# An antibody Fv against a DUF4430 domain: mutations at the interface

The target was a DUF4430 domain-containing protein from Entelegynae, a large group of spiders. The binder was an antibody Fv made of a heavy and a light variable domain. Residues are numbered sequentially along each chain, not by an antibody numbering scheme.

Target sequence: MRVQYSLNIGDEKDIVHTIFLRVPGNITVFEVMQLAQDADAKYKFQGKKMREQLLIYDIAGITNDFEDGKFWLLYVGKDAESMRYTNESPDKIALQDGTHIVMWYKKAHI

Starting design, heavy then light: VH: EVKLEESGGGLVQPGGSMKLSCVASRFFSKQPWFNWVRQSPEKGLEWVAQIMVTPYGVATHYAESVKGRFTISRDDSKSSVYLQMNNLRAEDTGIYYCTGTNYDNWGQGTLVTVSA VL: DIVMTQAAPSVPVTPGESVSISCRSSKSLDEKTEDLSLYWFLQRPGQSPQLLIYRISKRFSGVPDRFSGSGSGTAFTLRISRVEAEDVGVYYCMQDDDDTITFGAGTKLELK

Folding the sequences together gives this model.
Amino acid sequence: MRVQYSLNIGDEKDIVHTIFLRVPGNITVFEVMQLAQDADAKYKFQGKKMREQLLIYDIAGITNDFEDGKFWLLYVGKDAESMRYTNESPDKIALQDGTHIVMWYKKAHI
Amino acid sequence: EVKLEESGGGLVQPGGSMKLSCVASRFFSKQPWFNWVRQSPEKGLEWVAQIMVTPYGVATHYAESVKGRFTISRDDSKSSVYLQMNNLRAEDTGIYYCTGTNYDNWGQGTLVTVSA
Amino acid sequence: DIVMTQAAPSVPVTPGESVSISCRSSKSLDEKTEDLSLYWFLQRPGQSPQLLIYRISKRFSGVPDRFSGSGSGTAFTLRISRVEAEDVGVYYCMQDDDDTITFGAGTKLELK
Repeated sequence: MRVQYSLNIGDEKDIVHTIFLRVPGNITVFEVMQLAQDADAKYKFQGKKMREQLLIYDIAGITNDFEDGKFWLLYVGKDAESMRYTNESPDKIALQDGTHIVMWYKKAHI
Repeated sequence: EVKLEESGGGLVQPGGSMKLSCVASRFFSKQPWFNWVRQSPEKGLEWVAQIMVTPYGVATHYAESVKGRFTISRDDSKSSVYLQMNNLRAEDTGIYYCTGTNYDNWGQGTLVTVSA
Repeated sequence: DIVMTQAAPSVPVTPGESVSISCRSSKSLDEKTEDLSLYWFLQRPGQSPQLLIYRISKRFSGVPDRFSGSGSGTAFTLRISRVEAEDVGVYYCMQDDDDTITFGAGTKLELK
């Protein structure tokens, strides 16, 4: 199964990193994130498991910042045109061949 | 690295109230969560409460032994986390630590003694 | 609540010896996310706890490489190779799974 995983940093995508992975079938977004960090330290992340949500709060040493209202937000789609924000936990999102995953560090008024 | 300092401990009678403070001297806004953890000779280390900030809001969680009696809160303008403790019991006696995200920084602790 | 059991309340050790400290959970951690949930701490006499290991096996910054963590499911181990005098203290495991956080009772490392 082929997946694309990108890091977008900044409201205007000031920095974008992309990794392409061949992964086993029947895995989640979270497992892709784990495989990506094992393949390239740029994708190193920190997370916290909660009852209903897995929070990703740091990627590449860039941490969620409550005062600035900047957070890592998850987007998933079958291609660039179908990308959608989701608040679904990354460990609960199943993948299809060709899925595009984006973690985007940007302002997210809460 | 975040630096944490607890305060507000002391002697209190059973049924009394007390408020603990934890001040983060740096990087408060980059701590997605804080915890209160207490320590006693009888129970060792015991988690008390957690406060988290997510894109969806502020969440709090409590140990069953303190639920309904303790309230964790935060004041971002003062870079502080608080623990309001009500209806205190002898078993609440211990050293109370504040710890930050990933448990990588702990304050020095503040002693709470609940005794008649 | 998940109970974390450290069966040995103390372990005597000769300096230079290698030791292992065991920790067991009362139920299996989620296989896919257990990596995020398991920590080890050292508390030296008169000090606050300090993080040694996070994510089962990741050494915290500044922790010597003679410390290592391993395990899965219900069984977790902290290994200390070539114990030094500064390693004396109480070692705690902790799980942070879902909205519950529980510590083991601790294992005291003592030099003979």

All structures and binding outcomes described here were computed, and none was measured in an experiment.

## How the starting design sat

The heavy chain covered a largely hydrophobic and aromatic part of the target. Heavy W33 packed on target K48 and Y57, heavy M52 on K48 and M50, and heavy V53 and P55 on F71. At the edge, heavy S29 hydrogen-bonded to target D65 and paired backbone to backbone with F66.

The light chain faced a basic strand. Its D30, D96, D97 and D99 formed salt bridges with target K48, K49 and R51, while light T33 and L36 packed on F30. Light R55 hydrogen-bonded to the backbone of target F45.

Each mutant below was compared with the working design, meaning the best design up to that point.

## Heavy W33->K with light Y54->I

This mutant was a far poorer predicted binder, and the working design stayed as it was. Heavy W33, in CDR-H1, had packed on target K48 and Y57; light Y54, a framework residue, made only slight contact with K44 and Q46. Neither replacement was placed with confidence. A likely factor is that lysine gave up the broad aromatic surface and brought a positive charge close to target K48.

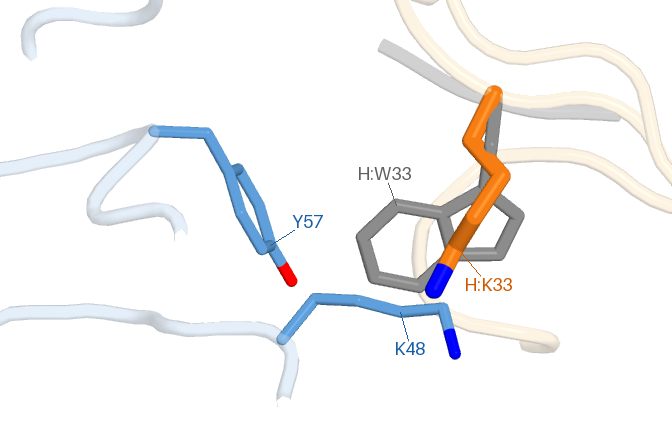
Heavy W33->K modeled onto the earlier design's pose, with the old side chain in gray, the new one in orange and target K48 and Y57 in blue. Dashes in these pictures mark polar contacts in a single prediction; the text goes by what most predictions agree on, which may be fewer bonds.

## Heavy S29->G with heavy Y103->F

The pair was computed to be strongly unfavorable and was not carried forward. Heavy S29 in CDR-H1 had hydrogen-bonded to target D65, paired with the backbone of F66 and packed on E67. Heavy Y103 in CDR-H3 had only grazed K48. The model gave no reliable position for either new residue. Glycine has no hydroxyl to offer D65, which may have contributed.

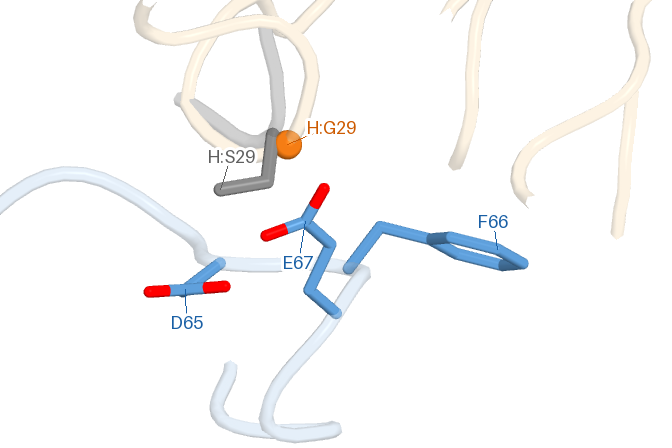
Heavy S29->G beside target D65, F66 and E67.

## Heavy S29->N with heavy T54->H

Here too there was a large predicted loss, so the working design was kept. Heavy S29 had the same contacts with target D65, F66 and E67 as before, and heavy T54 in CDR-H2 lay lightly against M50, L55, F71 and I110. The new residues could not be placed reliably. Asparagine is polar like serine but larger, so size may have mattered at position 29; the bulkier histidine at 54 could equally be responsible.

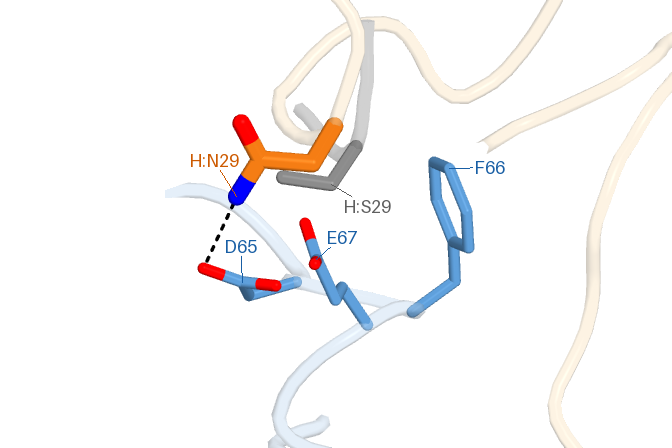
Heavy S29->N beside target D65, F66 and E67.

## Light D30->E with light D35->S

This mutant was ranked a far poorer predicted binder and was set aside. Both residues are in CDR-L1. Light D30 had a salt bridge with target K49, and light D35 made slight contact with Q34. Glutamate keeps the negative charge of aspartate, and serine removes one at a position with little contact. With no dependable pose for either, the contacts do not explain so large a drop.

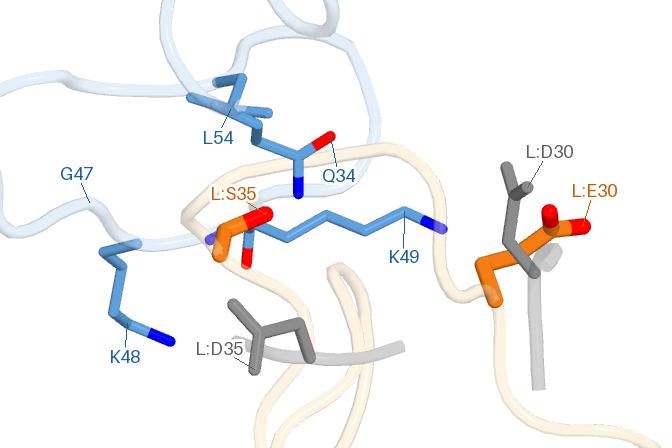
Light D30->E and D35->S modeled onto the earlier design's pose, with target Q34, G47, K48, K49 and L54.

## Light Y54->E with light R55->F

The double mutation was computed to be unfavorable, and the working design did not change. Light R55 in CDR-L2 had hydrogen-bonded to the backbone of target F45; phenylalanine packed on Q46 instead. Light E54 kept only a faint contact with K44. Away from the mutations, light K32 lost its salt bridge with target E31. Phenylalanine's side chain cannot hydrogen-bond, which probably accounts for part of the loss.

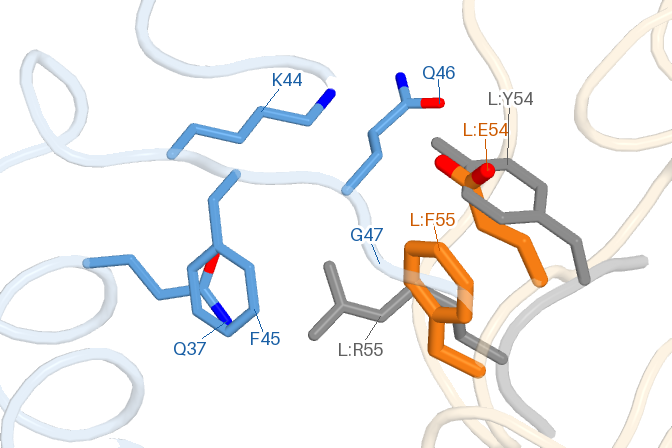
Light Y54->E and R55->F near target Q37, K44, F45, Q46 and G47.

## Heavy Y56->W with light D30->Y

Predicted binding was about level with the working design, which was retained. Heavy W56, in CDR-H2, kept the hydrogen bond to target Y85 and packed on M50, Q53 and L55, where tyrosine had packed on Y85 and N87. Light Y30 had no steady target contact, so the salt bridge with K49 was gone, as was light T33's hydrogen bond to K49. Heavy N102 gained one to Y57. The new contacts may have offset the lost ones.

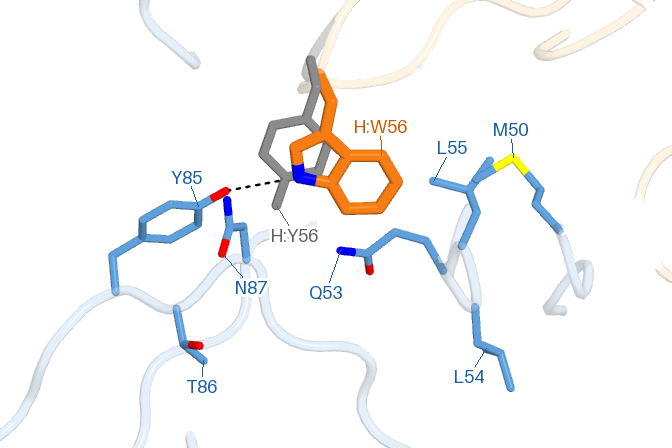
Heavy Y56->W with target M50, Q53, L54, L55, Y85, T86 and N87.

## Heavy W33->K with heavy M52->A

A large predicted loss followed, and neither mutation was kept. Heavy W33 had packed on target K48 and Y57, and heavy M52 in CDR-H2 on K48 and M50. No trustworthy pose emerged for lysine or alanine. Both changes removed hydrophobic surface, a plausible cause, though the pair cannot show which mattered more.

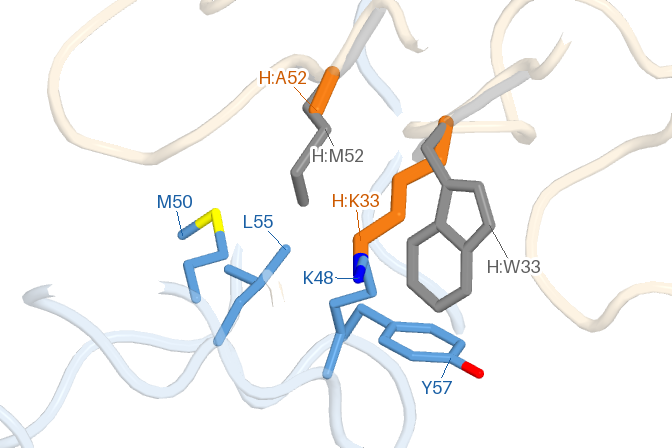
Heavy W33->K and M52->A modeled onto the earlier design's pose, with target K48, M50, L55 and Y57.

## Heavy T101->S with light Y54->V

This was a poorer predicted binder, so the working design stood. Heavy T101 in CDR-H3 had packed on target Y57, while light Y54 had only light contact with K44 and Q46. Neither substitute was positioned with confidence. Serine lacks threonine's methyl group, so weaker packing on Y57 is one possible reason; the loss of the aromatic ring at light 54 is another.

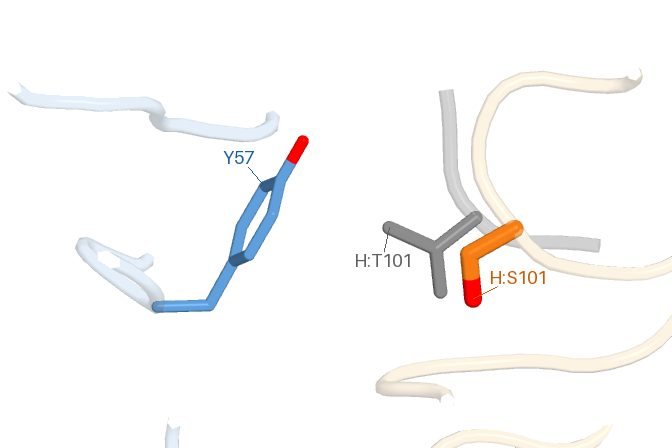
Heavy T101->S beside target Y57.

## Heavy M52->I with light T33->Y

The mutant was a better predicted binder and became the working design. Heavy I52 still packed on target K48 and M50. Light Y33, in CDR-L1, packed on F30, K49 and D91 as threonine had, but its hydrogen bond moved from K49 to D91. Light D30 and K32 lost their salt bridges with K49 and E31, while light D98 gained a backbone pairing with K49 and heavy T54 packed on L55. Tyrosine's larger aromatic surface may have helped, but the mutations were not tested apart.

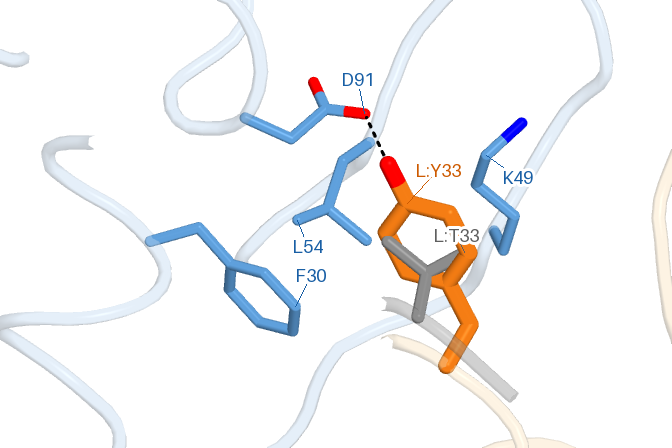
Light T33->Y with target F30, K49, L54 and D91.

## Heavy N102->R with light D97->Y

Together these mutations were computed to be favorable, and both were carried forward. Heavy R102 in CDR-H3 touched target Q46 and Y57 as slightly as asparagine had. Light D97 in CDR-L3, by then only grazing K49, became a tyrosine that packed on it. That aromatic packing against the lysine side chain is the clearer candidate for the gain.

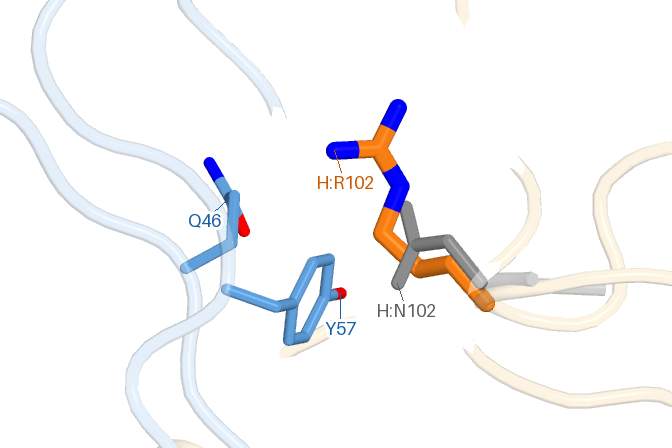
Heavy N102->R near target Q46 and Y57.

## Light R55->D with light Y97->D

This combination was a predicted loss and was dropped. Light D55 had no steady target contact, so the hydrogen bond to the backbone of F45 disappeared. Light D97 exchanged tyrosine's packing on K49 for a salt bridge with it. Heavy R102 gained a hydrogen bond to Q46, and heavy T54 packed on M50. These gains evidently did not compensate, and the lost contact at light 55 may be one reason.

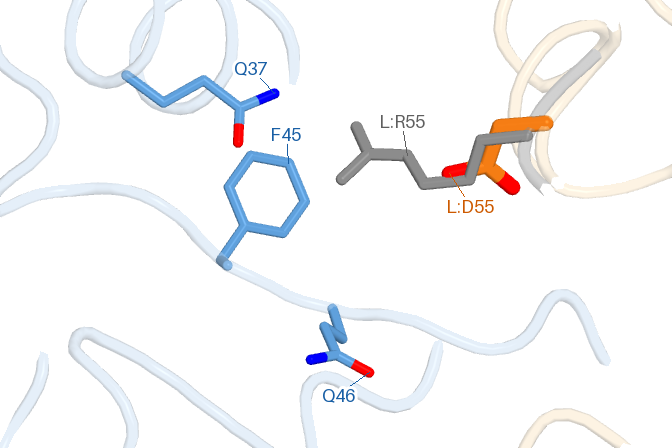
Light R55->D near target Q37, F45 and Q46.

## Heavy I52->N with light D99->N

The result was a far poorer predicted binder, and the working design was unchanged. Heavy N52 barely met target M50, where isoleucine had packed on K48 and M50. Light D99 in CDR-L3 had packed on M50 and R51, with a salt bridge and a backbone hydrogen bond to R51; asparagine kept only faint contact. Neutral asparagine cannot form that salt bridge, and it is less hydrophobic than isoleucine. Either change could have driven the loss.

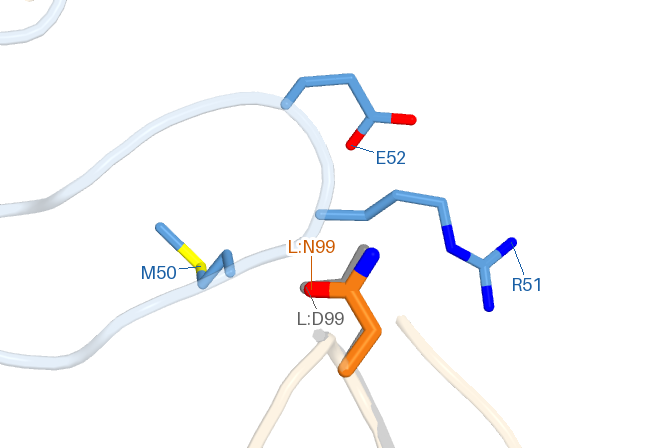
Light D99->N with target M50, R51 and E52.

## Heavy P32->T with light L38->F

This pair brought a predicted gain and became the working design. Heavy T32 in CDR-H1 packed on target Y57 but no longer on T63, as proline had. Light 38 had no steady target contact before or after. Nearby, heavy I52 gained packing on L55 and heavy T54 on M50. Those contacts may have contributed, but the two mutated positions do not themselves explain the improvement.

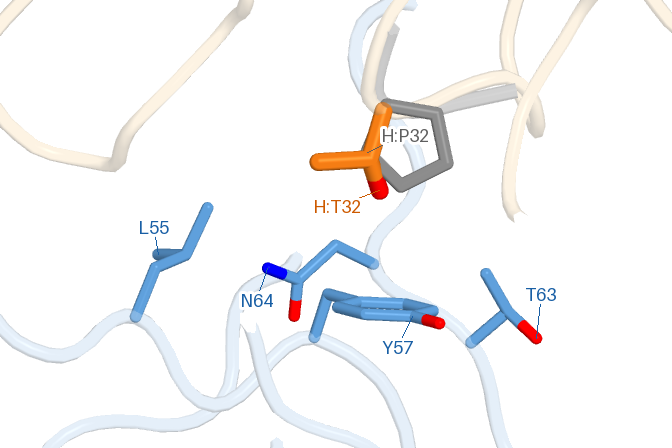
Heavy P32->T with target L55, Y57, T63 and N64.

## Heavy T32->N with heavy I52->G

The mutant was computed to be highly unfavorable, and the working design was retained. Heavy N32 only brushed target Y57, T63 and N64, and heavy G52 had no steady contact where isoleucine had packed on K48, M50 and L55. Heavy V53 lost its packing on F71 and heavy T54 its packing on M50. Heavy R102 gained a salt bridge with D58. The likeliest factor is that glycine has no side chain to fill the space.

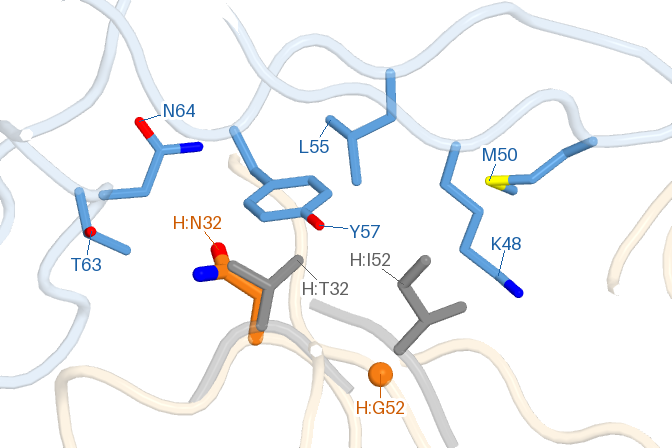
Heavy T32->N and I52->G with target K48, M50, L55, Y57, T63 and N64.

## Heavy Y56->R with light R55->K

This mutant was predicted to bind about as well as the working design, which remained in place. Heavy R56 packed on target Q53 and hydrogen-bonded to the backbone of N87, replacing tyrosine's bond to Y85 and its packing on N87 and I110. Light K55 kept the hydrogen bond to the backbone of F45. Lysine and arginine are both long and positively charged, which fits the small change.

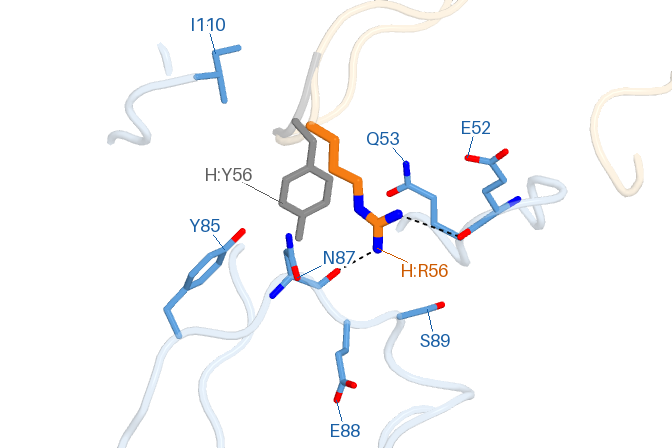
Heavy Y56->R with target E52, Q53, Y85, N87, E88, S89 and I110.

## The final design

The overall best was the heavy P32->T, light L38->F mutant, which also carried heavy M52->I and N102->R and light T33->Y and D97->Y. It was a far better predicted binder than the starting design.

Final design, heavy then light: VH: EVKLEESGGGLVQPGGSMKLSCVASRFFSKQTWFNWVRQSPEKGLEWVAQIIVTPYGVATHYAESVKGRFTISRDDSKSSVYLQMNNLRAEDTGIYYCTGTRYDNWGQGTLVTVSA VL: DIVMTQAAPSVPVTPGESVSISCRSSKSLDEKYEDLSFYWFLQRPGQSPQLLIYRISKRFSGVPDRFSGSGSGTAFTLRISRVEAEDVGVYYCMQDYDDTITFGAGTKLELK

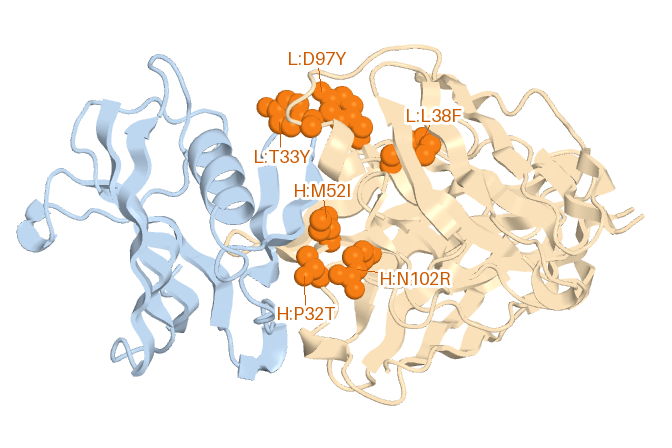
The whole final complex, with the target in pale blue, the binder in pale orange and the side chains that differ from the start as orange spheres.

## What this target wants from a binder

The predictions favor a hydrophobic heavy-chain center. At heavy 52, isoleucine packed on target K48, M50 and L55 in the final design, while every mutant with alanine, asparagine or glycine there fell far behind, always alongside a second mutation. Heavy W33 is best kept aromatic against K48 and Y57, since both lysine mutants lost heavily. Heavy S29 also looks worth keeping beside D65 and F66: glycine and asparagine each came with large losses. Heavy 56 was more tolerant, with tryptophan and arginine mutants both near level.

On the light chain, the basic strand favors a mix of acidic and aromatic residues. D96, D98 and D99 faced K48, K49 and R51, and the mutant that neutralized D99 did far worse. Tyrosine at 33 and 97 appeared in improved designs, packing on K49. Light 55 favors a long basic side chain that reaches the backbone of F45; phenylalanine and aspartate there accompanied losses.

The things to avoid are a small or polar residue at heavy 52, a lysine at heavy 33 and the loss of the acidic group at light 99. Because the mutations were made in pairs, these remain leanings of the model, not isolated effects.